Designing a nanobody against an Ignavibacteria PqqD family protein

The site on this target, an HPr-rel-A system PqqD family protein from unclassified Ignavibacteria, posed a mixed chemical problem. Hydrophobic side chains lay between helices and a strand edge, bordered by acids and amides. A binder had to cover the greasy surface while leaving the polar groups with partners or access to water.

Target sequence: MTNYHLQENLAVSDSGFLFHASTGETFTVNETGKTIIKLLQQKKEKDEIFSQLVNEFDIEAGLLEKDYEDFINQLKNFSLIEVK

Starting nanobody: QVQLVESGGGSVQAGGSLRLSCVASGDTSSIKTVGWFRQAPGKEREGVAALFAKFEFIYYADSVKGRFTVSLDNAKNTVYLQMNSLKPEDTALYYCAAGRGLRNIGKAPEEDLYWGQGTQVTVSA

All structures and outcomes here reflect a prediction model's view of the interface, and none was measured in a laboratory. Numbering runs sequentially along each chain, without an antibody scheme.

In the starting model, the binder's CDR2 laid aromatic rings on the hydrophobic surface and made backbone hydrogen bonds to the target's Thr28 and Asn30. CDR1 supplied a salt bridge, while CDR3 made only glancing contact. Each design edited the best binder so far, called the parent, and was compared with it.

1. The first design made F57D+R100A. The binder's Phe57, in CDR2, had rested against the target's Phe27, Val29, Phe71, Gln74, Leu75 and Phe78, while its Arg100, in CDR3, only grazed Gln74. Predicted binding deteriorated sharply. No reliable pose emerged, and the parent stayed. Putting a carboxylate in such a greasy pocket was probably costly, although the two edits were not separated.

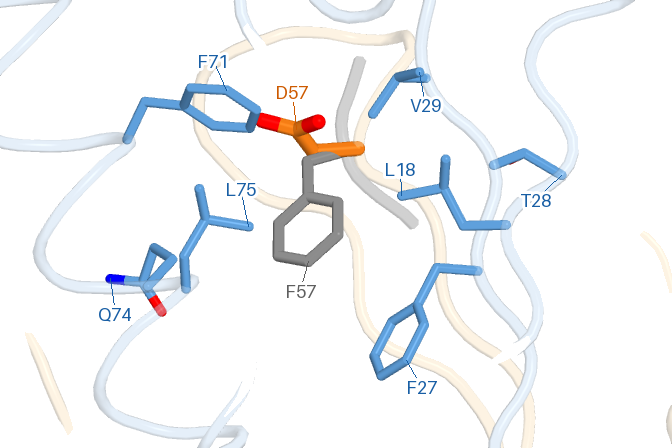
F57D laid onto the parent's pose, with the old side chain gray, the new one orange and target residues, including Phe27, Val29 and Phe71, blue. Dashes in these pictures mark polar contacts in a single prediction; the text follows the consensus of the predictions, so the two can differ.

2. F55N+E56L changed two neighbors in CDR2. The binder's Phe55 had covered the target's Thr32, Gly33, Ile36, Asp67 and Phe71, with a backbone hydrogen bond to Asn30, which the binder's Glu56 also touched. With these edits, the binder was expected to bind far less tightly, and they were dropped. The complex could not be modelled with confidence. A small amide seemed a poor substitute for a ring spanning helical surface, though Leu56 may have contributed.

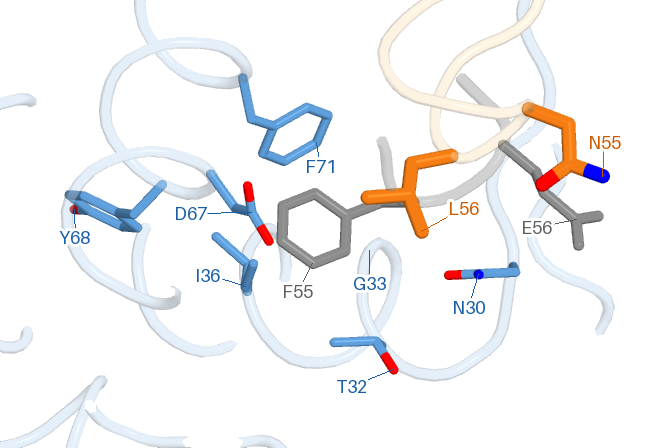
F55N+E56L laid onto the parent's pose near the target's Asn30, Ile36 and Phe71.

3. F57Y added a hydroxyl to the binder ring that sat among the target's Val29, Phe71 and Leu75. In this variant, the predicted hold on the target was much weaker. No trustworthy pose was found, and Phe57 was retained. The pocket apparently lacked either room for the extra oxygen or a partner to replace the water it would lose.

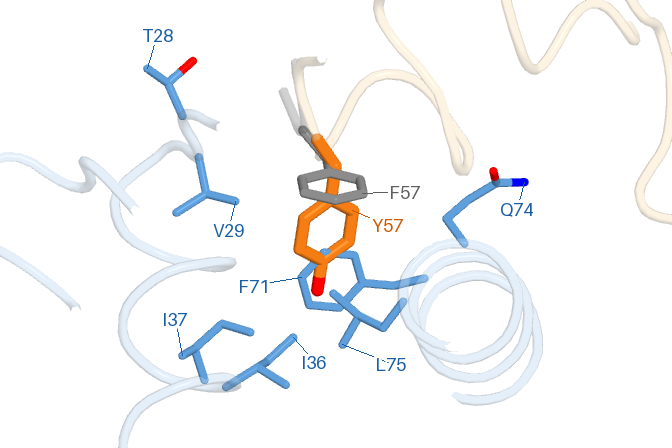
F57Y laid onto the parent's pose near the target's Val29, Phe71 and Leu75.

4. I58L exchanged isomers at a CDR2 position whose backbone bonded to that of the target's Thr28. The mutant's predicted binding was diminished, so the edit was discarded. The binder's Leu58 made the same hydrogen bond, and the contacts did not explain the loss.

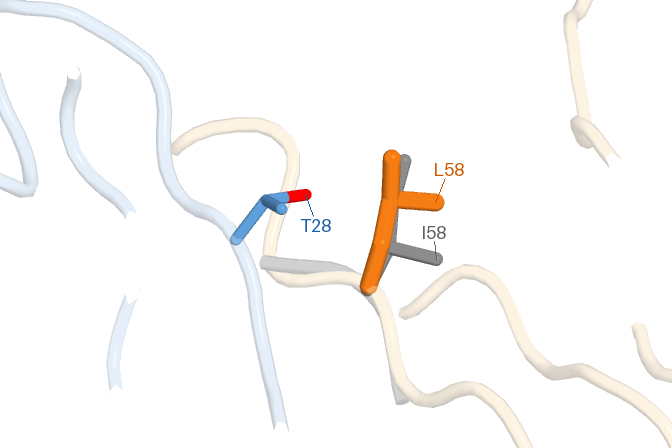
I58L beside the target's Thr28.

5. F52H+F57W replaced two CDR2 rings. The binder's Phe52 had leaned on the target's Gln74 and Phe78, and its Phe57 had filled the adjoining pocket. With both edits present, the hold was predicted to loosen greatly. There was no dependable pose, and neither edit was kept. Histidine's polarity, tryptophan's bulk or both could have been responsible.

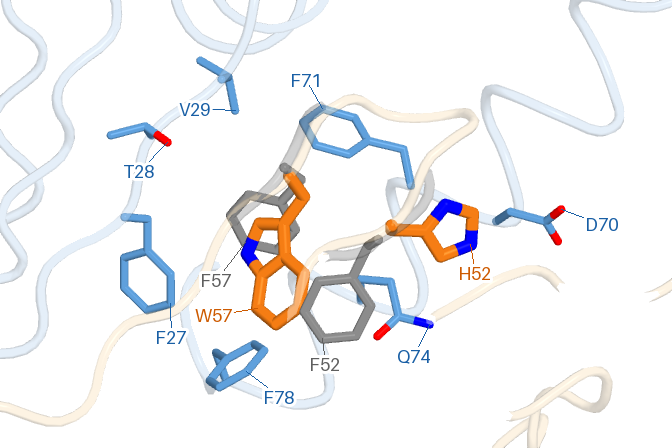
F52H+F57W laid onto the parent's pose near the target's Phe27, Phe71, Gln74 and Phe78.

6. I58M+Y59F altered the binder's Ile58, paired through its backbone with the target's Thr28, and its Tyr59, which lay against the target's Glu25, Phe27 and Phe78. With these in place, the target was engaged about as well as by the parent in the model, and the parent stayed. Both positions kept their contacts, and the binder's Asp62 reached the target's Gly24. The tyrosine hydroxyl thus seemed dispensable in this combination.

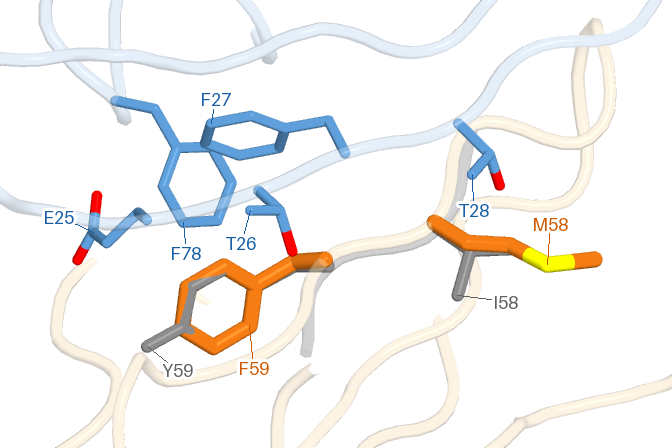
I58M+Y59F beside the target's Glu25, Phe27, Thr28 and Phe78.

7. F57W alone enlarged the binder ring enclosed by the target's Phe27, Val29, Phe71 and Leu75. Predicted binding deteriorated severely, and the edit was rejected. Again no convincing pose appeared, so tryptophan was sufficient for a loss like that in design 5. The indole was probably too large or the wrong shape for the pocket.

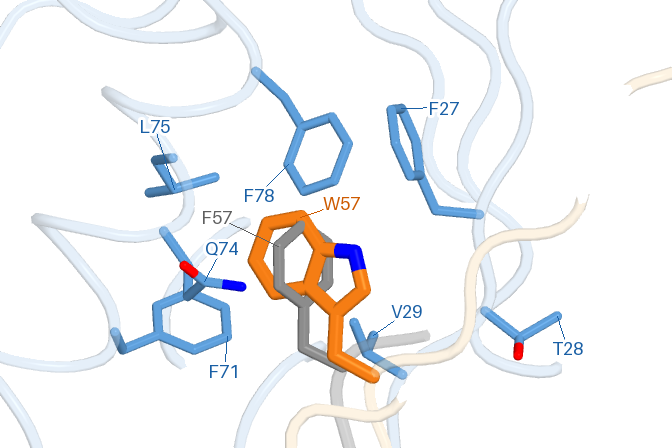
F57W among the target's Phe27, Val29, Phe71 and Leu75.

8. F52N+F57V put smaller side chains in place of the binder's Phe52, against the target's Gln74 and Phe78, and its pocket-filling Phe57. This binder was expected to bind much less tightly and was set aside. Its placement on the target was uncertain. Removing both rings presumably left too little hydrophobic contact, but the blame could not be divided.

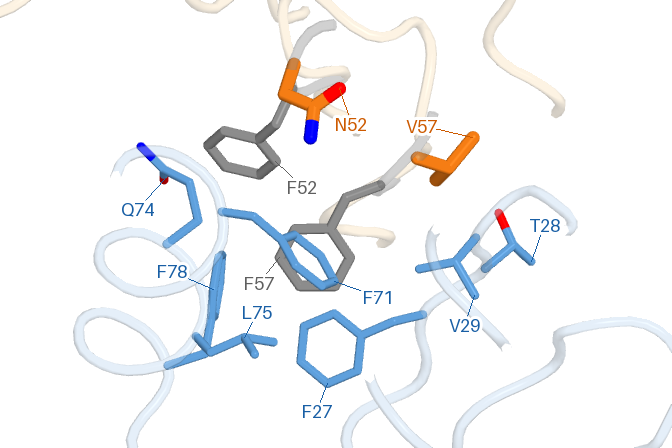
F52N+F57V laid onto the parent's pose near the target's Phe27, Phe71, Gln74 and Phe78.

9. K32R+L102G+R103D changed CDR1 and CDR3. The binder's Lys32 had formed a salt bridge with the target's Asp70, close to the like-charged Lys66. Its Leu102 had brushed the target's Gln74, and its Arg103 had no steady contact. The variant's predicted hold was stronger, and it became the parent. Arg32 now bridged the target's Asp67 and Asp70, Gly102 grazed Asp70, and Asp103 made a backbone hydrogen bond to Gln74. The binder's Asp62, Asn104 and Lys107 also gained contacts with the target's Gly24, Asn77 and Glu25, respectively, the last a salt bridge. Arginine's broad guanidinium group may have suited the paired acids, and glycine may have let CDR3 settle, but no edit was isolated.

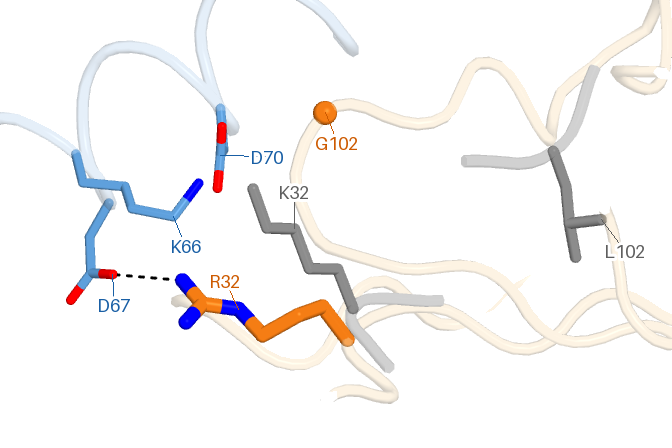
K32R and L102G near the target's Lys66, Asp67 and Asp70.

10. F52L+E111S replaced the binder's Phe52, which touched the target's Gln74 and Phe78, and its Glu111, a CDR3 residue without steady contact. The mutant's predicted binding was enhanced, and both edits were carried forward. Leu52 lay against the target's Asp70, Phe71 and Gln74, while Ser111 still had no lasting partner. Leucine plausibly fitted the helix face better than a rigid ring, although removing a negative charge could also have helped.

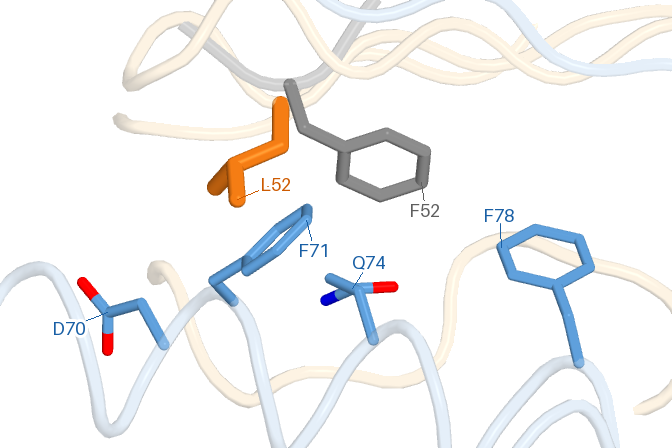
F52L beside the target's Asp70, Phe71, Gln74 and Phe78.

11. F57I+I58M changed the binder's Phe57, whose pocket now also included the target's Leu80, and its Ile58, bonded to the target's Thr28. With these edits present, the hold was predicted to loosen drastically, and the parent stayed. No credible pose remained. Since Met58 had been tolerated in design 6, Ile57 was the likelier cause, suggesting that hydrophobicity could not replace the flat ring's shape.

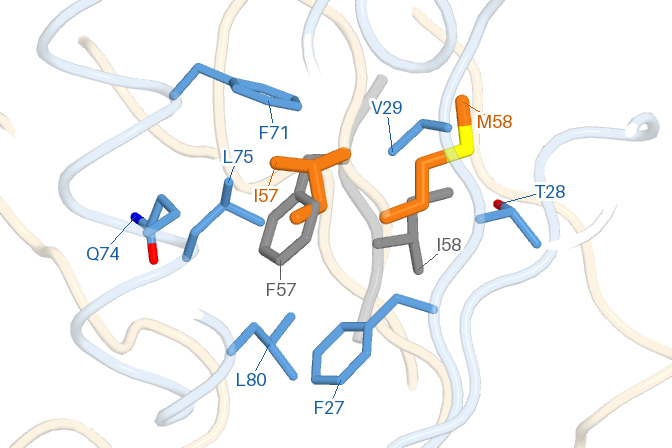
F57I+I58M near the target's Phe27, Thr28, Phe71 and Leu80.

12. L52H put an imidazole where the binder's leucine had touched the target's Asp70, Phe71 and Gln74. The target was engaged far worse than by the parent in the model, so leucine was kept. His52 retained Asp70 and Gln74 but lost Phe71. The binder's Lys54 traded its salt bridge with the target's Asp67 for a backbone hydrogen bond to Asn30, and its Phe57 reached the target's Leu18. The binder's Tyr59 no longer packed against the target's Glu25, and its Tyr60 lost a backbone bond to Thr26. A polar ring here apparently unsettled CDR2 and the adjoining strand.

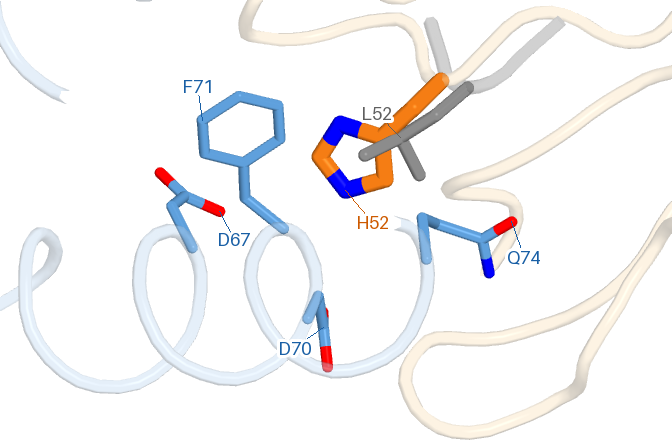
L52H beside the target's Asp67, Asp70, Phe71 and Gln74.

13. N104D turned an amide into an acid at the CDR3 position touching the target's Asn77. Predicted binding deteriorated, and the edit was dropped. The binder's Asp104 still touched Asn77, but its framework Lys65 lost the target's Thr26. A second charge beside the binder's Asp103 may have been unfavorable, though the contacts offered no clear explanation.

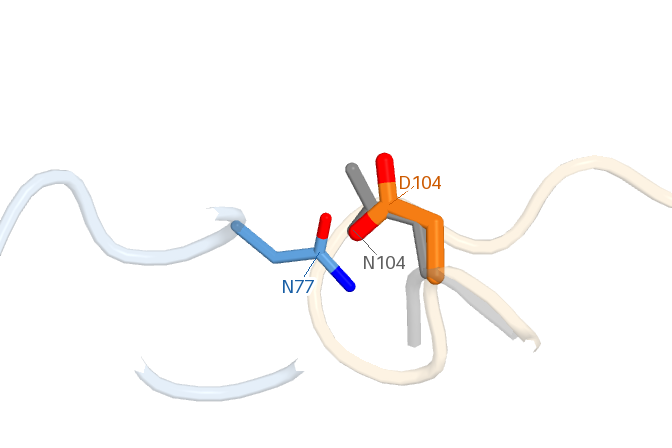
N104D beside the target's Asn77.

14. F57V+Y59R+I105D altered the binder's pocket-bound Phe57, its Tyr59, which hydrogen-bonded to the target's Glu25 and rested on Phe27 and Phe78, and its Ile105, which skimmed the target's Gln74. The binder was expected to bind far less tightly, and the edits were abandoned. The model could not place it reliably. Losing Phe57 was probably enough, so little could be learned about the two new charges.

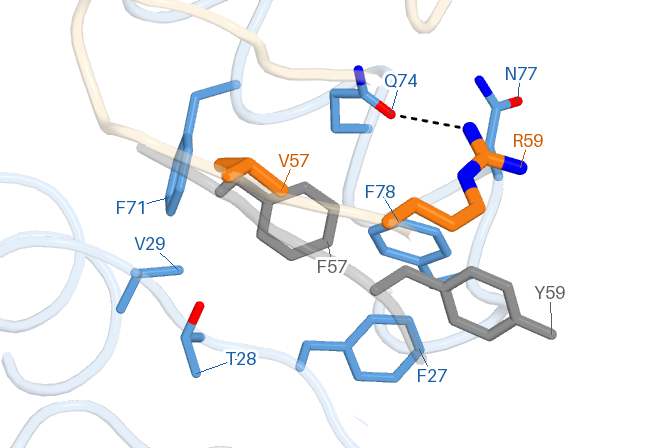
F57V and Y59R near the target's Phe27, Phe71, Gln74 and Phe78.

15. T33V+F55Y changed the binder's Thr33, in CDR1 and just within reach of the target's Gln74, and its Phe55, spread over the target's Thr32, Gly33, Ile36, Asp67 and Phe71. The variant's predicted hold was essentially unchanged, and the parent stayed. Val33 settled against Gln74, while Tyr55 kept the ring's contacts and the backbone bond to the target's Asn30. Unlike position 57, this position seemed to have room for a hydroxyl.

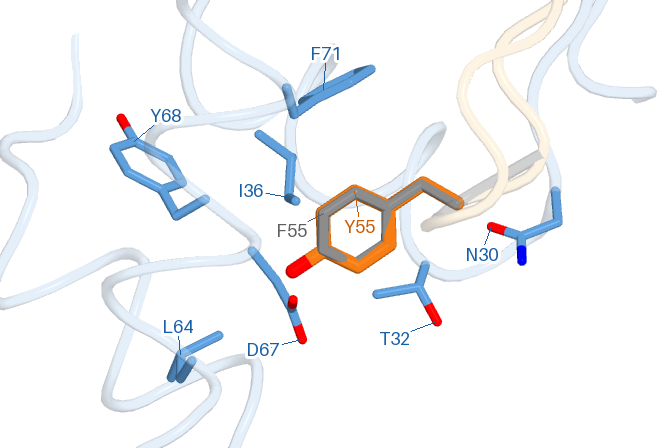
F55Y near the target's Asn30, Thr32, Ile36, Asp67 and Phe71.

16. L52T+G101A+G106E replaced the binder's Leu52, against the target's Asp70, Phe71 and Gln74, and two CDR3 glycines. Gly101 had made a backbone hydrogen bond to the target's Gln74, and Gly106 had grazed Phe78. The mutant's predicted binding was greatly diminished, and it was discarded. Thr52 kept only Gln74, Ala101 merely brushed the target's Lys66 and Asp70, and Glu106 lay on Phe78. Salt bridges from the binder's Lys54 and Lys107 to the target's Asp67 and Glu25 disappeared. A short polar residue at 52 and an acid against an aromatic ring were both plausible causes.

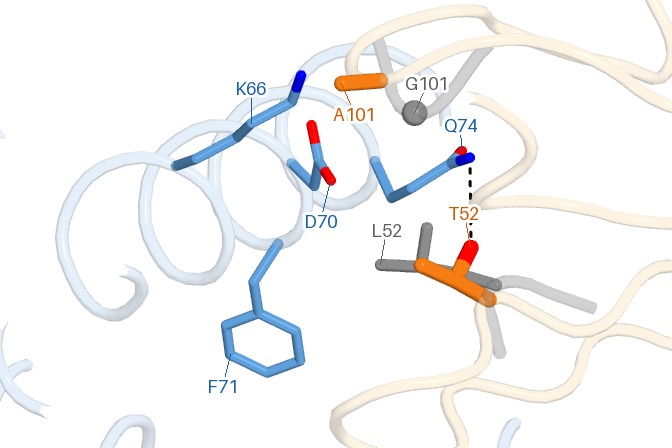
L52T and G101A near the target's Lys66, Asp70, Phe71 and Gln74.

17. G101A alone added a methyl group to the binder glycine bonded to the target's Gln74. The binder was predicted to hold about as before, and the parent stayed. Ala101 lost that bond and only grazed the target's Asp70. The binder's Leu52 left the target's Asp70 and Phe71 for Phe27 and gained a backbone bond to Gln74, perhaps compensating. The binder's Lys54 lost its salt bridge, and its Arg32 neared the target's Lys66. The loss in design 16 therefore probably owed more to the other edits.

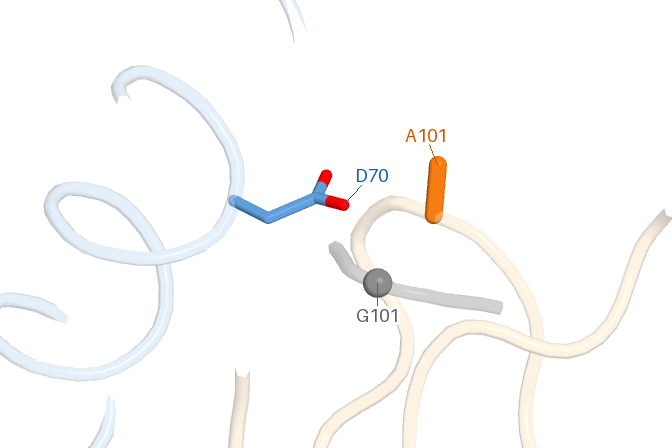
G101A beside the target's Asp70.

18. G106I added a branched hydrophobic side chain where the binder's CDR3 had scarcely reached the target's Phe78. With it in place, the target was engaged better than by the parent in the model, and the edit was kept. Ile106 rested on Phe78. The binder's Leu52 shifted from the target's Asp70 and Phe71 to Phe27 and Phe78, adding a backbone bond to Gln74. Covering Phe78 more fully probably outweighed the loss of the salt bridge between the binder's Lys54 and the target's Asp67.

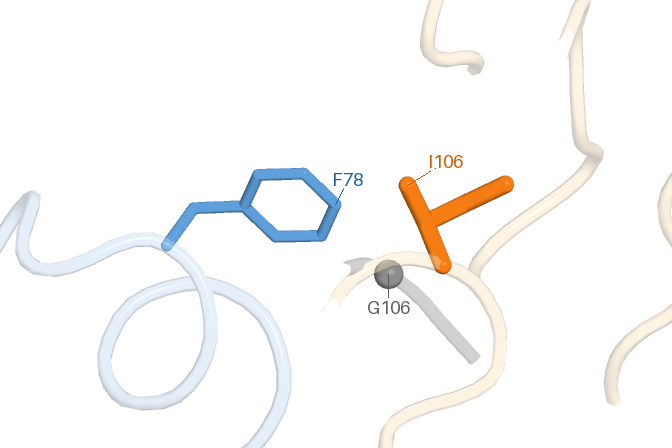
G106I beside the target's Phe78.

The best design overall was design 18, carrying K32R+F52L+L102G+R103D+G106I+E111S. Its interface was modelled with confidence, and its predicted binding was far better than the starting nanobody's.

Final sequence: QVQLVESGGGSVQAGGSLRLSCVASGDTSSIRTVGWFRQAPGKEREGVAALLAKFEFIYYADSVKGRFTVSLDNAKNTVYLQMNSLKPEDTALYYCAAGRGGDNIIKAPESDLYWGQGTQVTVSA

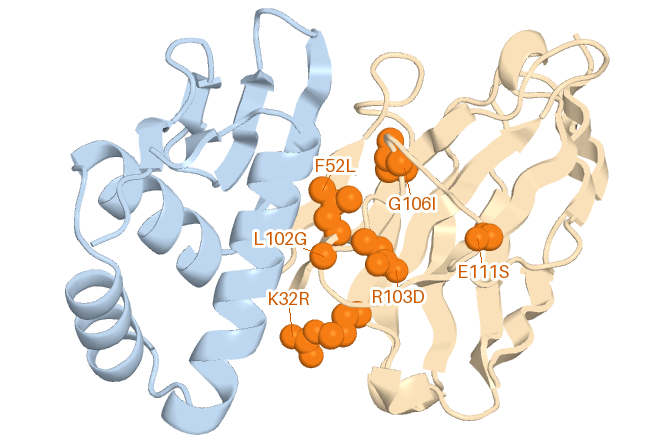
The final complex, with the target pale blue, the binder pale orange and the side chains that differ from the start as orange spheres.

Above all, the predictions favored phenylalanine at binder position 57, among the target's Phe27, Val29, Phe71 and Leu75. Every design that replaced it fared far worse, even with tyrosine or tryptophan alone. Aromatic rings also suited binder positions 55 and 59, where phenylalanine and tyrosine both appeared acceptable. Hydrophobic side chains were favored around the target's Phe78, with leucine at binder position 52 and isoleucine at 106.

Around this core, the favored binder kept backbone hydrogen bonds from its positions 55, 58 and 60 to the target's Asn30, Thr28 and Thr26. Its Arg32 met the target's Asp67 and Asp70, and its Lys107 met Glu25. Its Gly102, Asp103 and Asn104 lay along the target's Gln74 and Asn77, although the edits at 32, 102 and 103 were only assessed together. The predictions argued against histidine at binder position 52, leucine at 58 and aspartate at 104 and, less certainly, against small polar residues at 52 or 55 and an acid at 106.